The target was redox-active disulfide protein 2 from Haliscomenobacter. Its site combined a helix, the exposed edge of a neighbouring strand and the start of a later helix, mixing nonpolar patches with charged side chains.

Target sequence: MEKENKAQITLLGIGSAKDQALKANLLAALEFLHMEVDVVEISNVNEILSYGISGIPALLLDEKVIFQKIVPSVEELCTALNELLQYRDTKQHH

Starting minibinder, 68 residues: MANLSPREKRLYLRFKERNRAEYLRIAEEAIGERKRKERRPYRITSSIPREIRRAFFPKFLKELEKLQ

The binder's first helix lay along the target helix spanning Q20 to F32. A loop led into a strand that paired with target V37 and V39, and a second helix sat beside target E31.

Nothing was measured in a lab: all structures and effects came from computational prediction. Each variant was made from the baseline, meaning the best design up to that point.

## Variant 1: L13→Q

L13, in the binder's first helix, rested against target F32 and V74. With L13→Q in place, predicted binding was weaker than for the baseline. The variant could not be placed reliably, but a polar amide probably suited this oily patch less well than leucine.

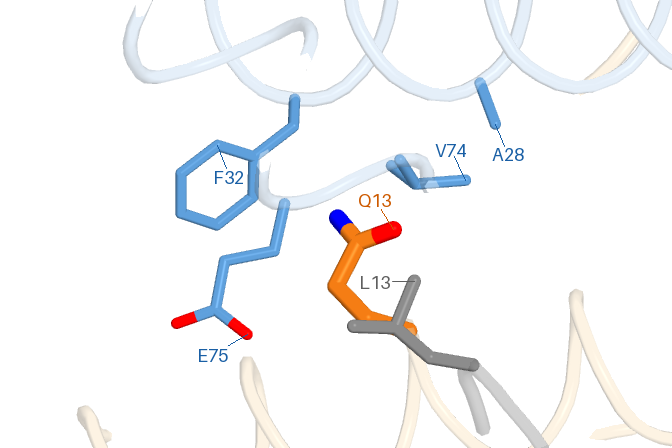
L13→Q, with the old side chain in gray, the new one in orange, and target A28, F32, V74 and E75 in blue. Here and below, any dashes link polar atoms that lie close in one sampled model; the text follows the consensus of the predictions, so the two can differ.

## Variant 2: P49→F/R53→L

Binder P49 and R53, in the second helix, both touched target E31, the arginine through a salt bridge. Carrying P49→F/R53→L, the binder was expected to underperform the baseline. No dependable arrangement emerged, and the effects of the two nonpolar replacements could not be separated.

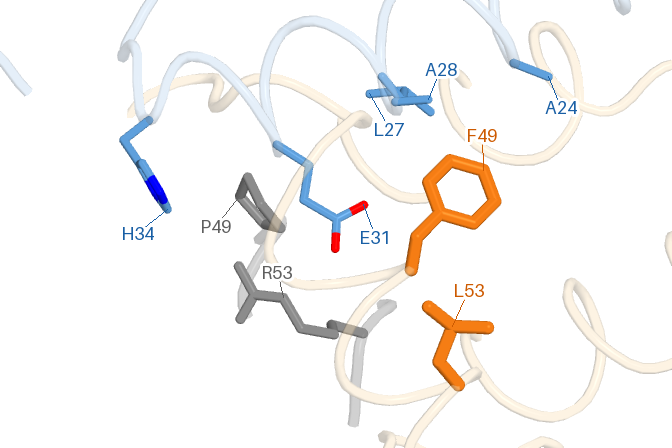
P49→F/R53→L laid onto the earlier design's pose, near target L27, E31 and H34.

## Variant 3: R53→A

R53→A alone removed the binder side chain that paired with target E31. It was predicted to be binding-neutral and was not kept. The new contacts were uncertain, but the result suggested that this salt bridge contributed little, as is common for charge pairs exposed to water.

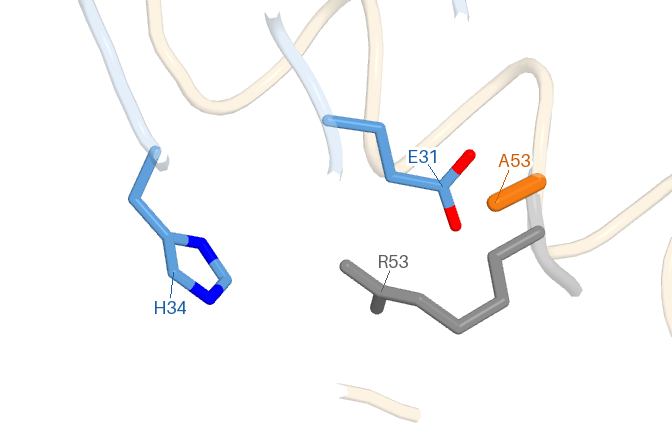
R53→A beside target E31 and H34.

## Variant 4: K9→R

Binder K9, in the first helix, had no consistent contact with the target. With K9→R in place, computed binding was stronger, and this variant became the baseline. R9 lay against target F32. Arginine keeps the positive charge but ends in a broad, flat group, which may have offered the aromatic ring a better surface.

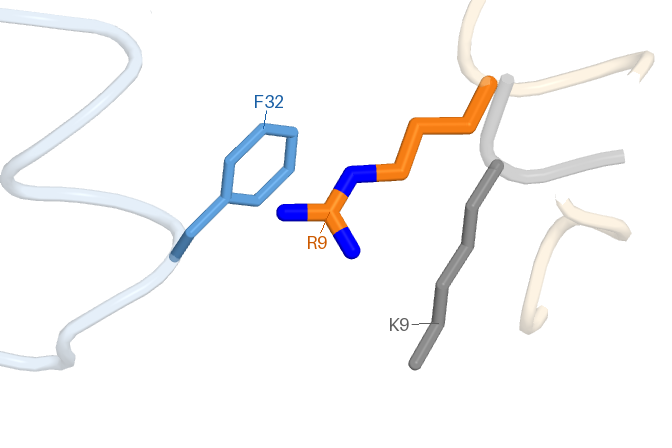
K9→R beside target F32.

## Variant 5: R43→K

On the binder's strand, R43 touched target K6 and V37 and formed a salt bridge with target D38. With R43→K included, the binder was predicted to fall short of the baseline. Its position on the target was unresolved. Positive charge alone apparently did not reproduce arginine's behaviour here.

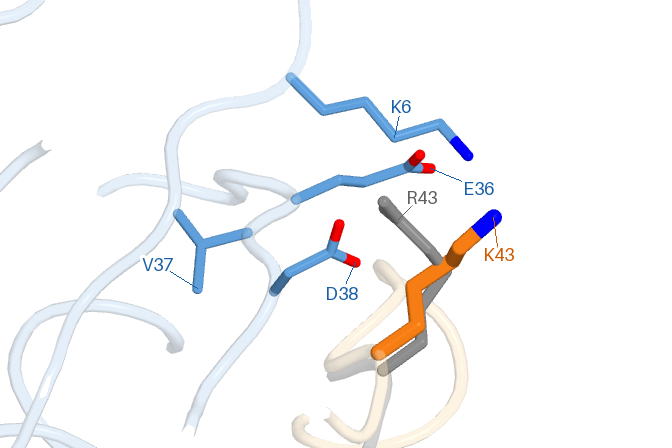
R43→K among target K6, E36, V37 and D38.

## Variant 6: Y23→A/P49→R

Y23 in the binder's first helix covered target A24 and L27, while P49 in its second helix met target E31. Y23→A/P49→R was a large predicted loss for binding and gave no trustworthy complex. Removing the ring may have left a gap between binder and target, though the new arginine could also have been responsible.

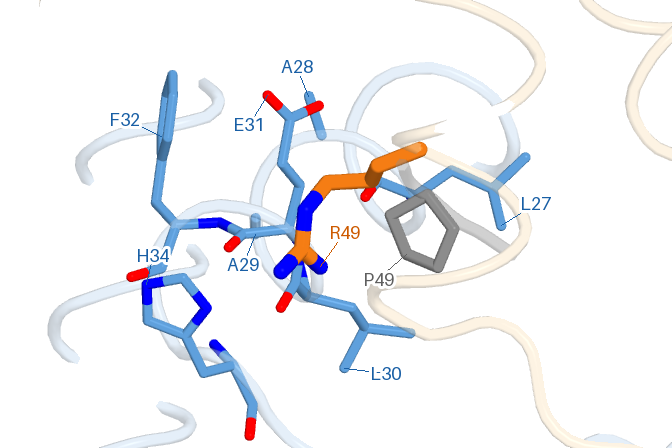
P49→R, with the variant laid onto the earlier design's pose, near target L30, E31 and H34.

## Variant 7: R39→K

R39, on the binder's strand, had no regular partner on the target. With R39→K in place, modelled binding was about the same as for the baseline, which stayed unchanged. The lysine found no lasting contact either, consistent with one flexible, positive side chain standing in for another.

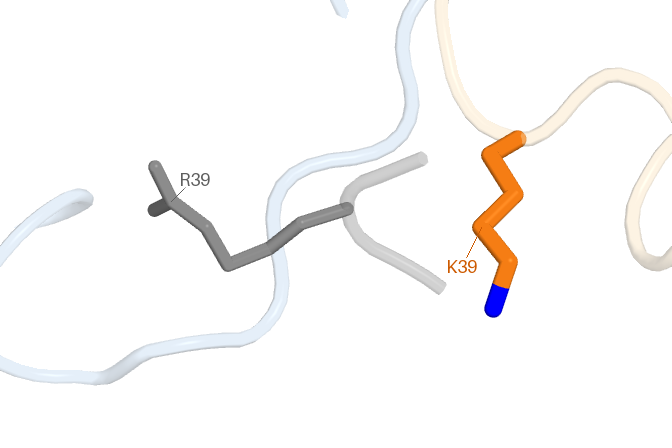
R39→K, with the old binder laid onto the new pose and no target residue near enough to draw.

## Variant 8: R34→H/R53→Y

Binder R34 sat in the loop without a stable target contact, and binder R53 paired with target E31. As long as R34→H/R53→Y was included, the binder was expected to trail the baseline. Its placement was uncertain. Since alanine had been tolerated at position 53, the bulky tyrosine or the loop histidine seemed a likelier cause than the missing salt bridge.

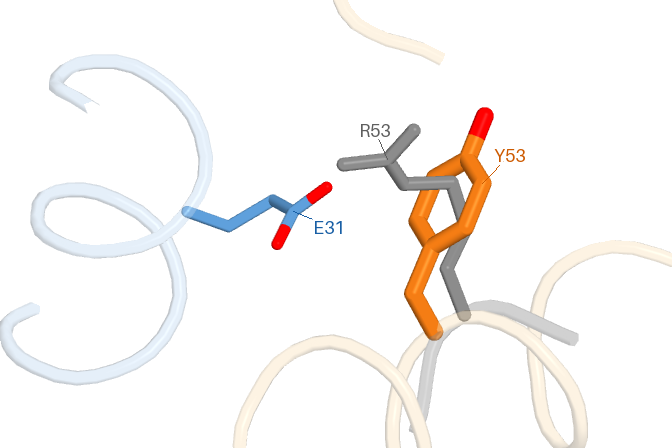
R53→Y beside target E31.

## Variant 9: E38→Y/R43→V

E38 in the binder's loop made no persistent contact, whereas binder R43 met target K6, V37 and D38. E38→Y/R43→V was a computed loss for binding, with no clear bound arrangement. Valine generally suits strands but cannot make polar contacts through its side chain. That may have mattered beside target D38, although the tyrosine's share was unknown.

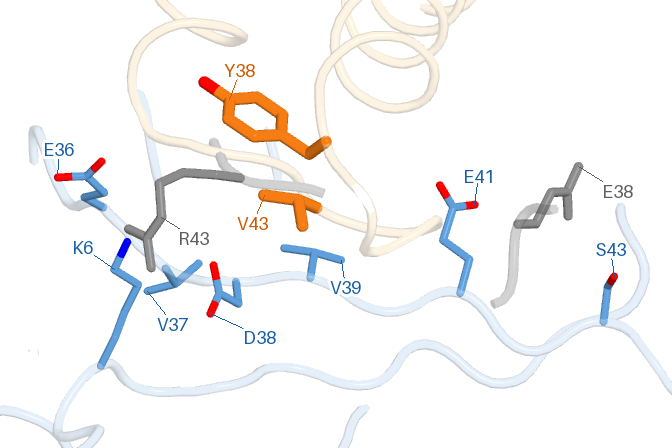
E38→Y/R43→V with target residues including E36, D38, E41 and S43.

## Variant 10: Y23→F

Y23→F removed only the hydroxyl from the binder ring lying over target A24 and L27. With it in place, predicted binding was weaker than for the baseline, and the new contacts could not be established. Tyrosine had hydrogen-bonded to the backbone of target A28 in the starting model, so its polar tip may have helped position the helix.

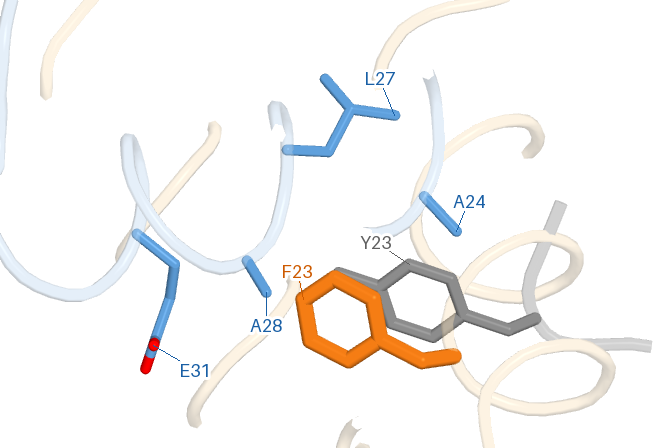
Y23→F near target A24, L27, A28 and E31.

## Variant 11: R20→Y

R20, in the binder's first helix, stretched across target Q20, A21 and A24. Carrying R20→Y, the binder was expected to underperform the baseline. The prediction did not settle on a complex. A rigid ring may have followed this helical surface less easily than arginine's flexible chain.

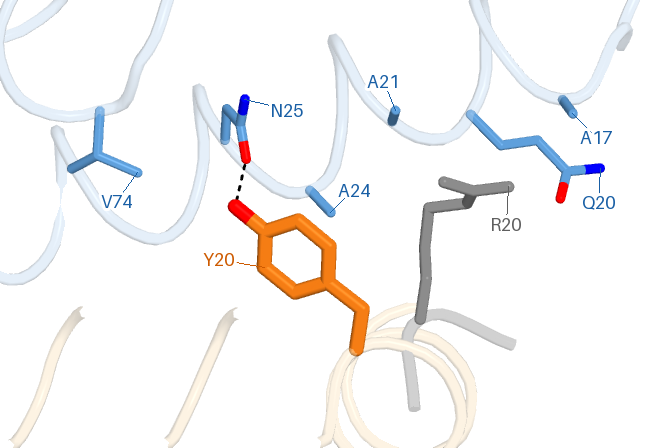
R20→Y near target Q20, A21, A24 and N25.

## Variant 12: R39→F

R39→F put an aromatic ring at a binder strand position that lacked a consistent target partner. It was a large predicted loss for binding. No reliable placement resulted, and the old contacts did not explain the drop. Given that lysine had been tolerated, charge or flexibility may have mattered near the target's acidic E41 and E47.

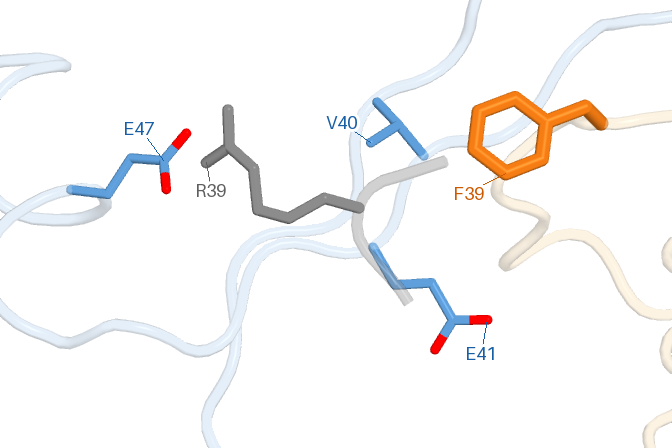
R39→F laid onto the earlier design's pose, near target V40, E41 and E47.

## Variant 13: P49→L

P49, in the binder's second helix, touched only target E31. With P49→L in place, predicted binding was far stronger, and the replacement joined K9→R in the baseline.

L49 reached target L30, H34 and M35 as well as E31. Leucine probably filled a partly nonpolar patch beyond proline's reach, and its backbone NH may have steadied the helix. Elsewhere, binder K16 gained a hydrogen bond to the backbone of target A28 and a salt bridge with target E31, and binder E17 met target S73. Binder Y23 lost its contact with target A24, as did binder I44 with target L30.

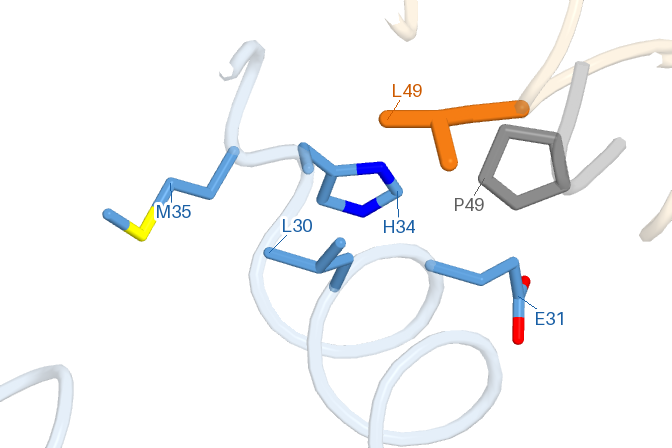
P49→L among target L30, E31, H34 and M35.

## Variant 14: Y42→M/R43→H

Binder Y42 paired backbones with target V39, lay against target V39 and E41, and hydrogen-bonded to the latter. Its strand neighbour R43 now formed salt bridges with target E36 and D38. With Y42→M/R43→H included, the binder was predicted to lag behind the baseline.

M42 preserved the strand pairing and packing but lost the hydrogen bond to target E41, while H43 made only a hydrogen bond to target D38. Binder E38 gained bonds to target S43 and N44, but other contacts disappeared, including the salt bridge from binder K35 to target E41. A poorer match to this acidic strand was a plausible cause, though neither replacement was isolated.

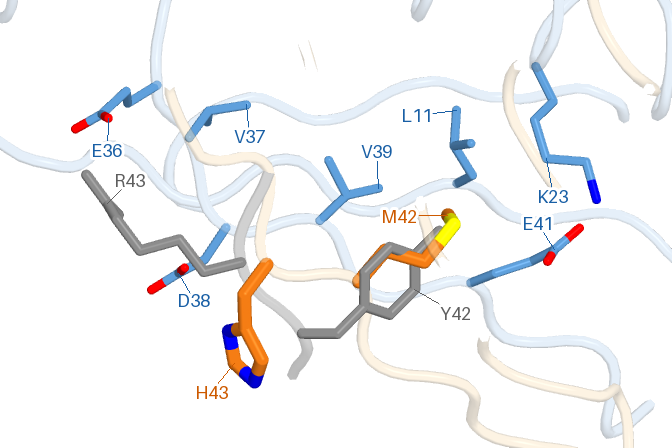
Y42→M/R43→H with target residues including E36, D38, V39 and E41.

## Variant 15: K16→F/K37→G

K16, in the binder's first helix, touched target A28, bonded to its backbone and paired with target E31. Binder K37, in the loop, had no settled contact. K16→F/K37→G was a large predicted gain for binding, and both replacements entered the baseline.

F16 nestled among target A24, N25, A28 and V74, while G37 found no partner. Binder R20 gained a hydrogen bond to target N25, and binder M1 reached target E31 and F32. Binder E17, A27 and K35 lost contacts with target S73, L27 and E41, respectively. The target's small alanines likely left room to bury a ring, though a more flexible loop could also have helped.

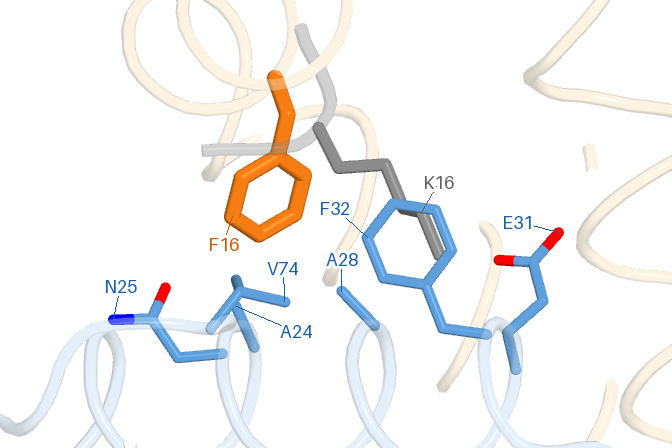
K16→F among target A24, N25, A28, E31, F32 and V74.

## Variant 16: R43→S

On the binder's strand, R43 still formed salt bridges with target E36 and D38. With R43→S in place, computed binding was about the same, so the baseline kept arginine. S43 hydrogen-bonded to target D38. The salt bridges thus appeared dispensable in this design. Lysine had been tried on an earlier baseline, which may have been less forgiving.

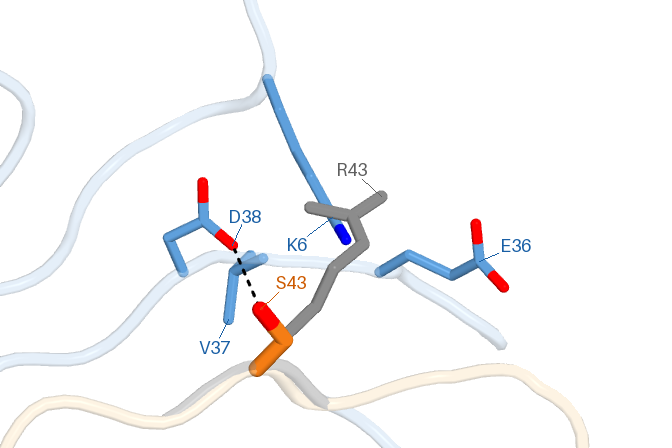
R43→S near target K6, E36, V37 and D38.

## Variant 17: S46→N

S46, in the binder's second helix, hydrogen-bonded to target E36 through both backbone and side chain. As long as S46→N was included, the binder was expected to track the baseline closely, and the replacement was not adopted. N46 kept the backbone bond and leaned on target E36, while binder E28 lost its packing against target K23. The backbone bond probably mattered more than the choice between these polar side chains.

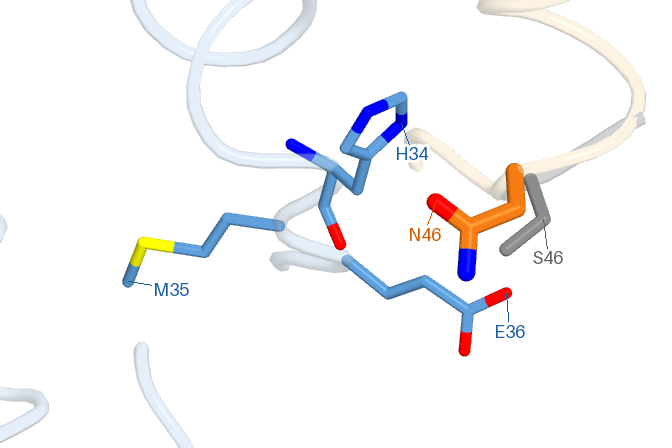
S46→N near target H34, M35 and E36.

## The final design

The best design overall was variant 15, carrying K9→R/K16→F/K37→G/P49→L. It had a confidently modelled interface and was predicted to bind far better than the starting design.

Final sequence: MANLSPRERRLYLRFFERNRAEYLRIAEEAIGERKRGERRPYRITSSILREIRRAFFPKFLKELEKLQ

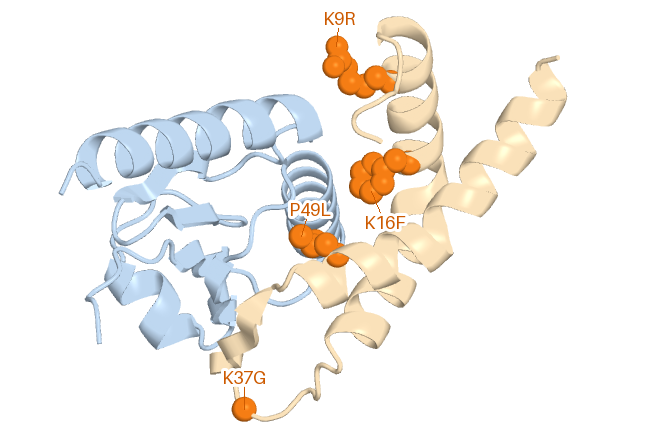
The whole final complex, with the target in pale blue, the binder in pale orange and side chains that differ from the start as orange spheres.

## What this target wants from a binder

The predictions favored nonpolar coverage of the target's helical face. The clearest case was leucine at binder position 49, against target L30, E31 and H34. Phenylalanine and arginine there appeared only in losing pairs, so bulk alone was no guarantee. Binder F16, over target A24, A28 and V74, was favored in combination with G37 in the loop.

Along the rest of the binder's first helix, the predictions preferred arginine to lysine at 9 and leucine to glutamine at 13, both beside target F32. They also favored flexible arginine over tyrosine at 20, and tyrosine with its hydroxyl at 23.

At the target's strand edge, binder Y42 and I44 supplied backbone pairing and packing, and position 46 bonded to target E36 with either serine or asparagine. Binder position 43 accepted arginine or, in the final background, serine. Lysine there fared worse, as did pairs containing valine or histidine. Binder position 39 was best left positive: its arginine paired with target E47 in the final model, and phenylalanine there was the most damaging single replacement.

Salt bridges were not all equally valuable, since those at binder positions 43 and 53 could each be removed with little predicted effect. The changes to avoid were making binder position 13 polar, trimming Y23, and putting an aromatic ring in place of R20 or R39.